The binder in this story covers a largely helical face of a STAS domain-containing protein from Paracoccaceae, a surface where nonpolar patches lie among charged and polar side chains. It is a 63-residue minibinder that meets this face with a helix, a strand and both ends of its chain.

Target sequence: MPHDCKKFEQPDRMSAGPDDALMTFLRGNEAAHVTISLRHQRKADSQVLQILLTAGKAWKQRGFDFDVTDVDPRMQQDCKLLGLNAETTGWSGLK

Starting binder: MKSYKELILEVFEEVKEYLAKQGAKVREYSFSISPGLRLVALEVEKGGNYVTFIFFLNLELFN

The two are predicted to dock like this:
Amino acid sequence: MPHDCKKFEQPDRMSAGPDDALMTFLRGNEAAHVTISLRHQRKADSQVLQILLTAGKAWKQRGFDFDVTDVDPRMQQDCKLLGLNAETTGWSGLK
Amino acid sequence: MKSYKELILEVFEEVKEYLAKQGAKVREYSFSISPGLRLVALEVEKGGNYVTFIFFLNLELFN
């Protein structure tokens, strides 16, 4: 049977405050498999990365998949400097 | 099961451990933006490349 996977495309920028779209999506899908696309992100955004890394750990401990896809090569290079790659994150969008 | 606060700190420590193992030049400094918001900036340089990663140690967005 196929898994029900919820998908979200992160905008280029986060909104300020608790009603940010990414945070609203994550809070609404804590009991689902999730995939976040970064196709609109050109550069590493520290807050977005922290949220995704933290959420990834939280989803994993609850037993759900958490994936990040479509990571721009410039952002991949920034991630690599921080030790963020497919092995350390499990994200298919990183090498 | 770890709380979001614990997971935030875990992410922070894991990044620092990796950077130390890789011999990257790291500058760490902290700010108190408001009474309930503290952040730590890691300025990382390796091989002529720079990135600044900002950790929000009491990330209220997960509340």

All structures and effects on binding described here are computed, and none has been tested experimentally. Each candidate carries two substitutions in the binder and is compared with the parent, the best design so far.

## I8F/F62L

I8F/F62L is predicted to make a far poorer binder than the parent. In the parent, Ile8 rests on target Thr54, while Phe62 nestles among target Met23, Ile51, Thr54 and Ala55. The variant has no reliable modeled pose. Extra bulk at 8 or a smaller side chain at 62 could each spoil the fit around that threonine.

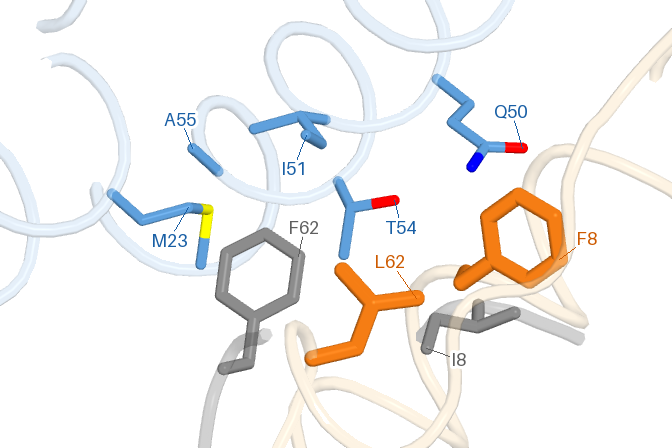
I8F/F62L near target Met23, Ile51, Thr54 and Ala55, with old side chains gray, new ones orange and target residues blue. Only one of the repeated predictions is pictured each time, with dashes for its possible hydrogen bonds; a bond that most other predictions lack is treated as absent in the text.

## E14L/F56D

The E14L/F56D variant is expected to show much weaker binding than the parent. Leucine cannot keep Glu14's salt bridge to target Lys57, and aspartate puts a charge where Phe56 lies against target Gln47 and Gln50. Either could be costly, and no convincing complex emerges.

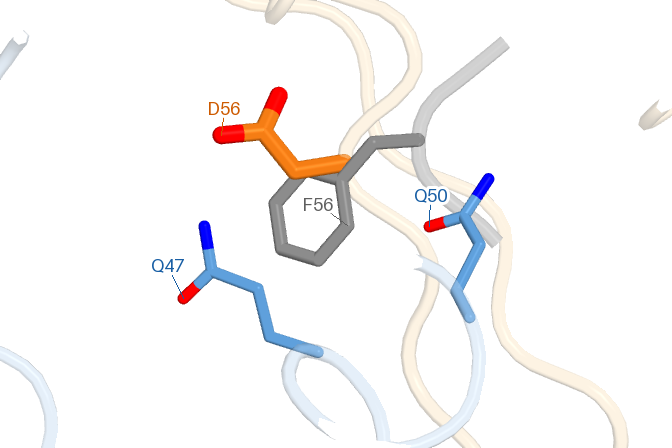
F56D overlaid on the parent's pose, beside target Gln47 and Gln50.

## K46L/V51P

It seems from the predictions that K46L/V51P binds about as strongly as the parent. Pro51 gives up valine's contact with target Leu81, which the binder's new Leu46 only grazes. Binder Phe55 gains contacts with target Ser46 and Leu82 while Val15 loses Leu82, so gains and losses may cancel.

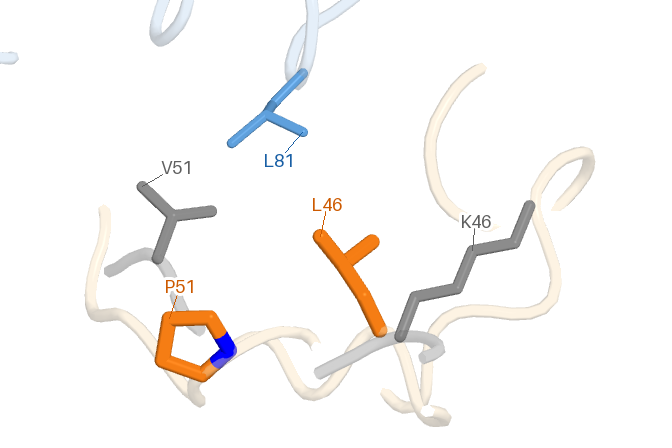
K46L/V51P near target Leu81, with the parent overlaid on the new pose.

## K2I/I54V

K2I/I54V is predicted to be a much poorer binder than the parent, and it finds no dependable pose. The parent's Lys2 and Ile54 hydrogen-bond through their backbones to target Gln61 and Ser46, respectively. New side chains could in principle keep such bonds, so the contacts leave this result unexplained.

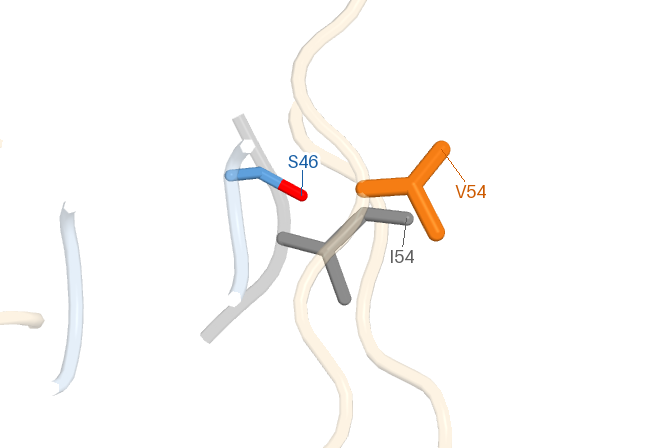
I54V beside target Ser46.

## E10K/N63V

E10K/N63V is expected to bind far more weakly than the parent. Binder Glu10 forms a salt bridge with target Lys57, whereas Asn63 only brushes target Arg27. Placing lysine opposite lysine is the more obvious suspect, though the pair is not separated and the variant's placement is uncertain.

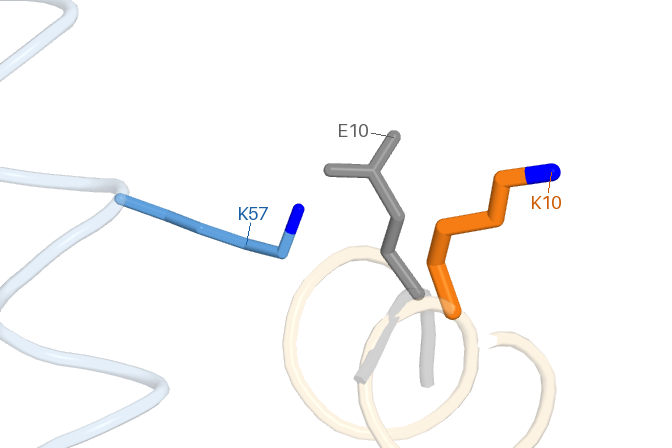
E10K overlaid on the parent's pose, beside target Lys57.

## V15P/F62L

V15P/F62L appears to bind much less strongly than the parent in the models, which offer no trustworthy pose. Binder Val15 touches target Leu82 from within a helix, which proline tends to disrupt. The Phe62 ring also disappears again, but neither F62L candidate isolates its contribution.

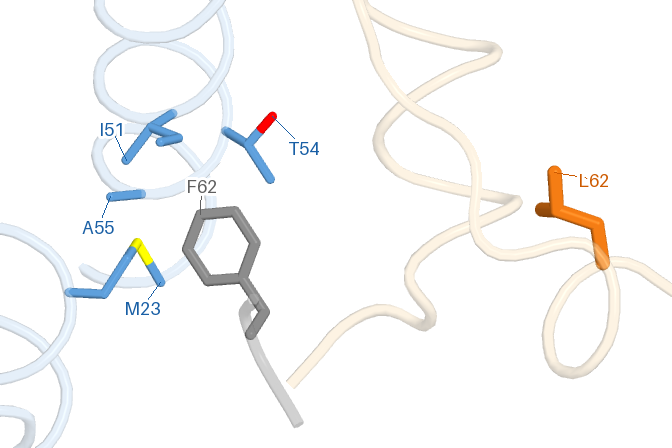
F62L overlaid on the parent's pose, among target Met23, Ile51, Thr54 and Ala55.

## Y4R/Y50W

Y4R/Y50W is predicted to give a far poorer binder than the parent, with no settled pose. Binder Tyr4 hydrogen-bonds to target Glu30 and Arg62 and leans on Ala58, while Tyr50 has no lasting target contact. Arginine might suit the glutamate, but it lacks the ring and brings positive charge toward Arg62.

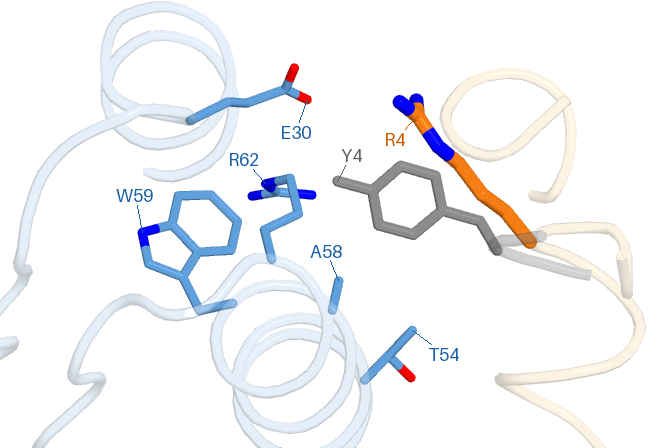
Y4R overlaid on the parent's pose, near target Glu30, Ala58 and Arg62.

## T52Q/L61F

The T52Q/L61F variant is expected to bind on par with the parent. Binder Gln52 adds a backbone hydrogen bond to target Ser46. Phe61 keeps leucine's contact with target Met23 and its backbone bond to Arg27, suggesting room for a ring but little reward. The starting design remains the parent.

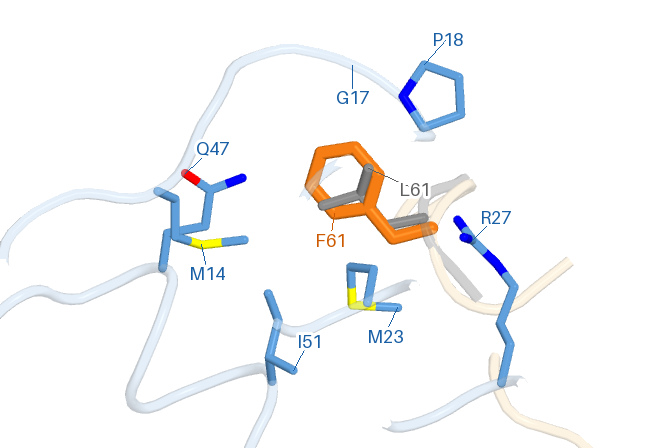
L61F near target Met23, Arg27 and Ile51.

## Y18N/F56Y

Y18N/F56Y is predicted to bind more strongly than the parent. Where Tyr18 lay on target Leu82 and Gly83, the smaller Asn18 hydrogen-bonds to the Gly83 backbone. Tyr56 keeps the backbone bond to target Gln50 but loses phenylalanine's packing.

Elsewhere, binder Val11, Leu19 and Phe55 gain contacts with target Thr54, Leu82 and Ser46, respectively, while Leu61 leaves target Met23 and Arg27. The benefit may come from this wider resettling, and neither substitution can claim it alone. This candidate becomes the parent.

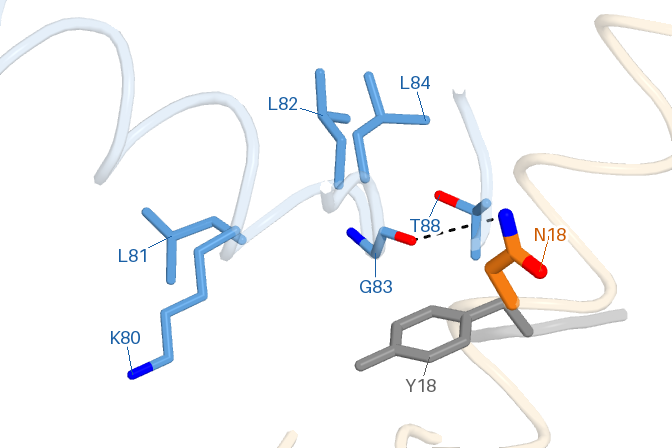
Y18N beside target Leu82 and Gly83.

## K2N/L19N

As modeled, K2N/L19N is likely a far poorer binder than the new parent. Asn2 preserves the backbone bond to target Gln61, and Asn19 still touches target Leu82, even bonding to its backbone. That bond may be poor compensation for losing leucine's nonpolar surface. Binder Phe55, Leu61 and Phe62 also lose contacts.

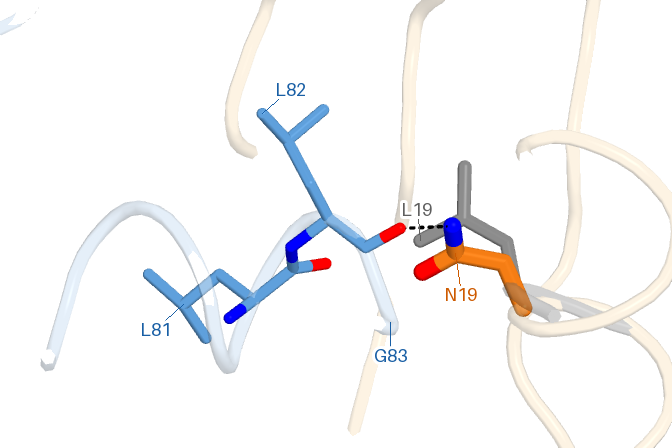
L19N near target Leu81, Leu82 and Gly83.

## M1E/L19K

M1E/L19K is expected to show weaker binding than the parent. Glu1 hydrogen-bonds to target Gln61 but loses methionine's contact with Arg62. Lys19 lies along target Leu81 and Leu82 and bonds to the Leu81 backbone. Again, added hydrogen bonds seem not to repay the loss of hydrophobic side chains.

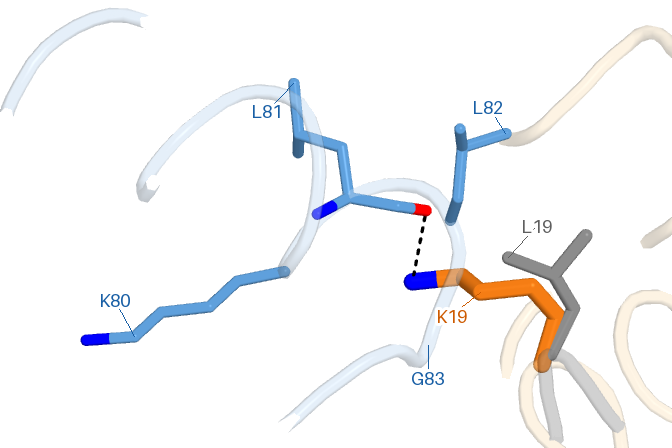
L19K near target Leu81 and Leu82.

## M1S/Y4K

M1S/Y4K seems to bind much less strongly than the parent in the models. Ser1 touches target Gln61 but no longer Arg62. Lys4 makes a salt bridge with target Glu30, yet gives up tyrosine's contacts with Arg62 and Ala58. One charge pair probably cannot replace that broader fit.

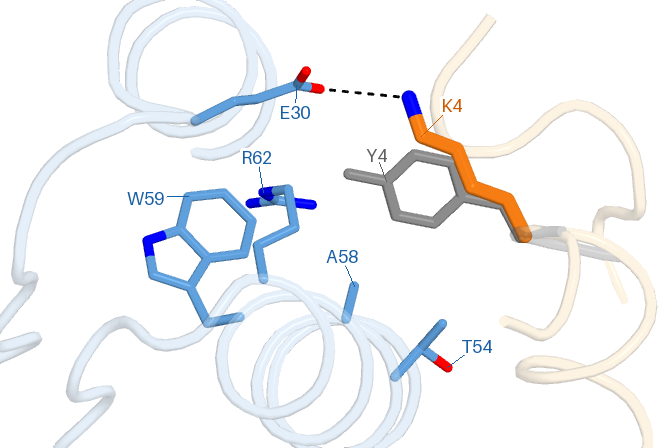
Y4K near target Glu30, Ala58 and Arg62.

## Y4F/E14D

Y4F/E14D is predicted to make a poorer binder than the parent. Asp14 retains the salt bridge to target Lys57. Phe4, lacking a hydroxyl, loses the bonds to target Glu30 and Arg62 and rests on Thr54 instead of Ala58. This points to the hydroxyl, although the shorter acid and contact shifts elsewhere may contribute.

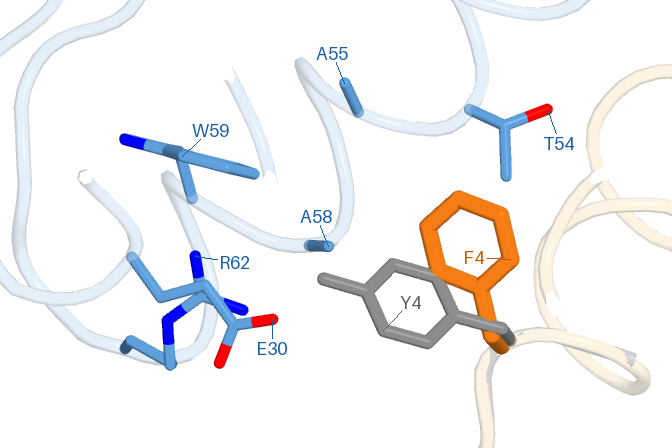
Y4F near target Glu30, Thr54, Ala58 and Arg62.

## K2T/Y4K

Binding by K2T/Y4K is expected to be far weaker than the parent's. Neither new residue holds a stable target contact, so both the backbone bond to target Gln61 and the binder's Tyr4 network vanish. Lys4 does not even keep the salt bridge to target Glu30 seen earlier.

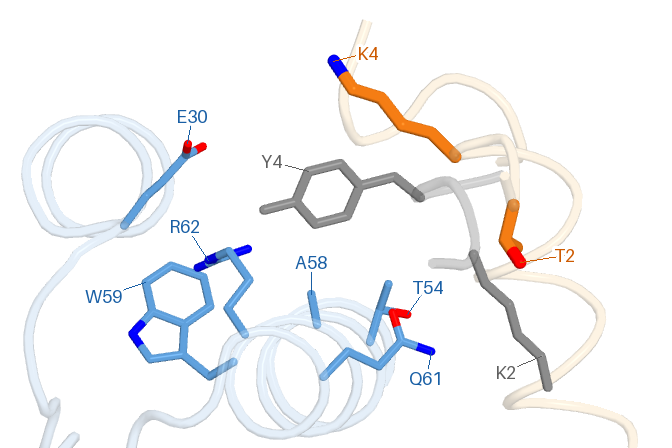
K2T/Y4K near target Glu30, Gln61 and Arg62.

## L19I/V51K

The L19I/V51K variant is predicted to bind the target more strongly than the parent. Ile19 maintains hydrophobic contact with target Leu82. Binder Val51 has no consistent contact in this parent, but Lys51 stretches along target Leu81 and forms a salt bridge with Asp78.

Binder Gln22 also gains hydrogen bonds to the backbone of target Lys80 and Leu81, and Val44 reaches Leu81. Adding polar links while keeping the nonpolar core plausibly explains the gain. Both substitutions carry forward into the new parent.

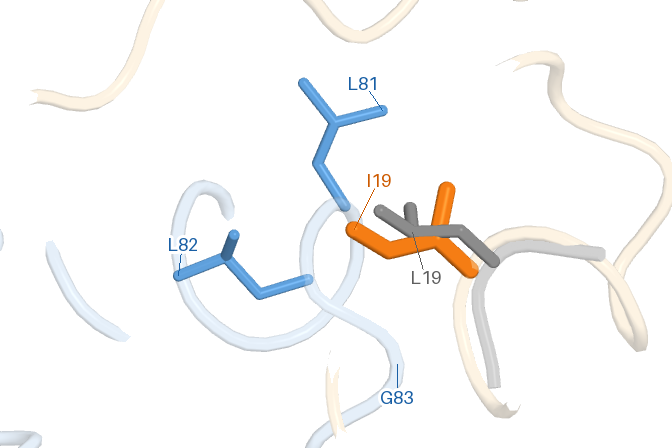
L19I near target Leu81, Leu82 and Gly83.

## Q22I/F53L

As modeled, Q22I/F53L is likely a poorer binder than the parent. Ile22 touches target Leu81, but its side chain cannot make glutamine's hydrogen bonds. Binder Phe53 spans target Asp78, Leu81 and Leu82, whereas its leucine replacement reaches only Leu82. Binder Val15 loses Leu82 too, leaving this patch less well held.

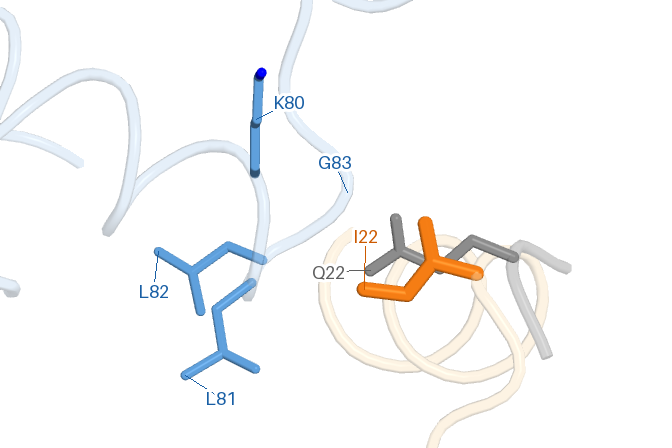
Q22I near target Lys80, Leu81 and Leu82.

## F53L/I54T

F53L/I54T is expected to bind about as well as the parent. The binder's Leu53 again reaches only target Leu82, and its Thr54 loses the backbone bond to target Ser46, while Phe55 picks up target Gln50. F53L being tolerated here suggests that Q22I drove the previous decline, unless I54T compensates.

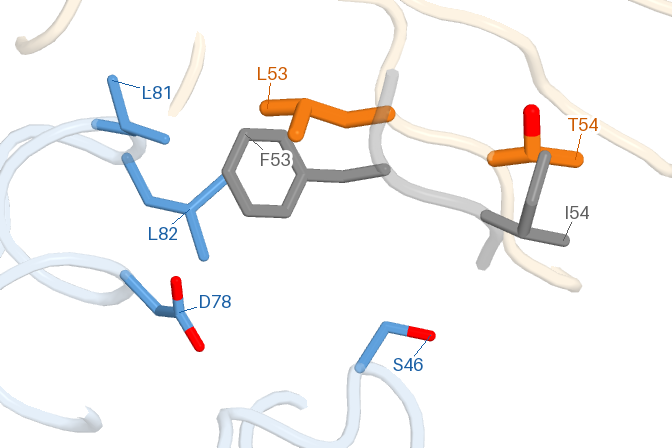
F53L/I54T near target Ser46, Asp78, Leu81 and Leu82.

## Y56M/L61R

In the models, Y56M/L61R seems to bind about as strongly as the parent. Binder Met56, like the tyrosine, only skims the target. Arg61 retains leucine's contact with target Ile51, trades Gln50 for Met23 and hydrogen-bonds to Gln47. Its long nonpolar stem may stand in for leucine.

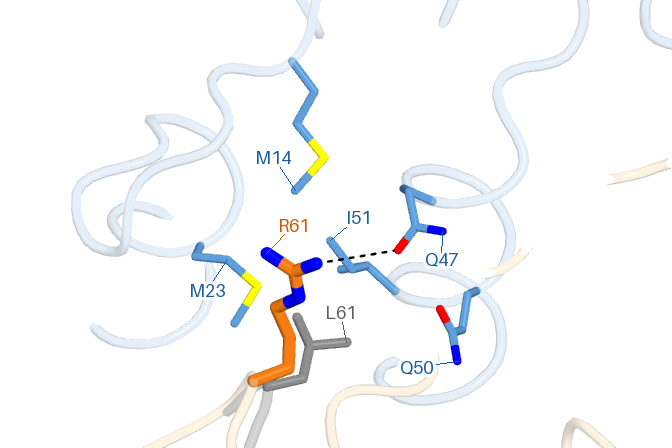
L61R near target Met23, Gln47 and Ile51.

## What this target wants

The best design overall combines Y18N/F56Y with L19I/V51K. It has a confidently modeled interface and is predicted to bind far better than the starting design.

Final binder: MKSYKELILEVFEEVKENIAKQGAKVREYSFSISPGLRLVALEVEKGGNYKTFIFYLNLELFN

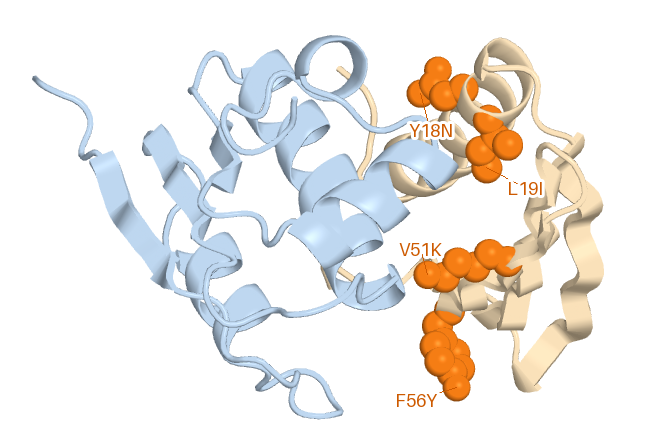
The final complex, with the target pale blue, the binder pale orange and side chains that differ from the start as orange spheres.

The predictions favor tyrosine at binder position 4, bridging target Glu30 and Arg62, and acids at 10 and 14, facing target Lys57. Binder Leu7, Ile8 and Val11 supply nonpolar packing along the same target helix, and Phe62 covers the patch around target Met23, Ile51 and Ala55.

Around target Leu81 and Leu82, the models prefer hydrophobic residues at binder positions 15, 19 and 53, edged by polar ones: Asn18 beside target Gly83, Gln22 bonding to the target backbone and Lys51 pairing with target Asp78. Binder position 61 looks permissive, and 56 accepts large uncharged residues.

The predictions argue against replacing Tyr4, shrinking Phe62, removing the acids, putting proline in the interface helix or making position 19 polar. Since substitutions always come in pairs, each of these preferences remains an inference.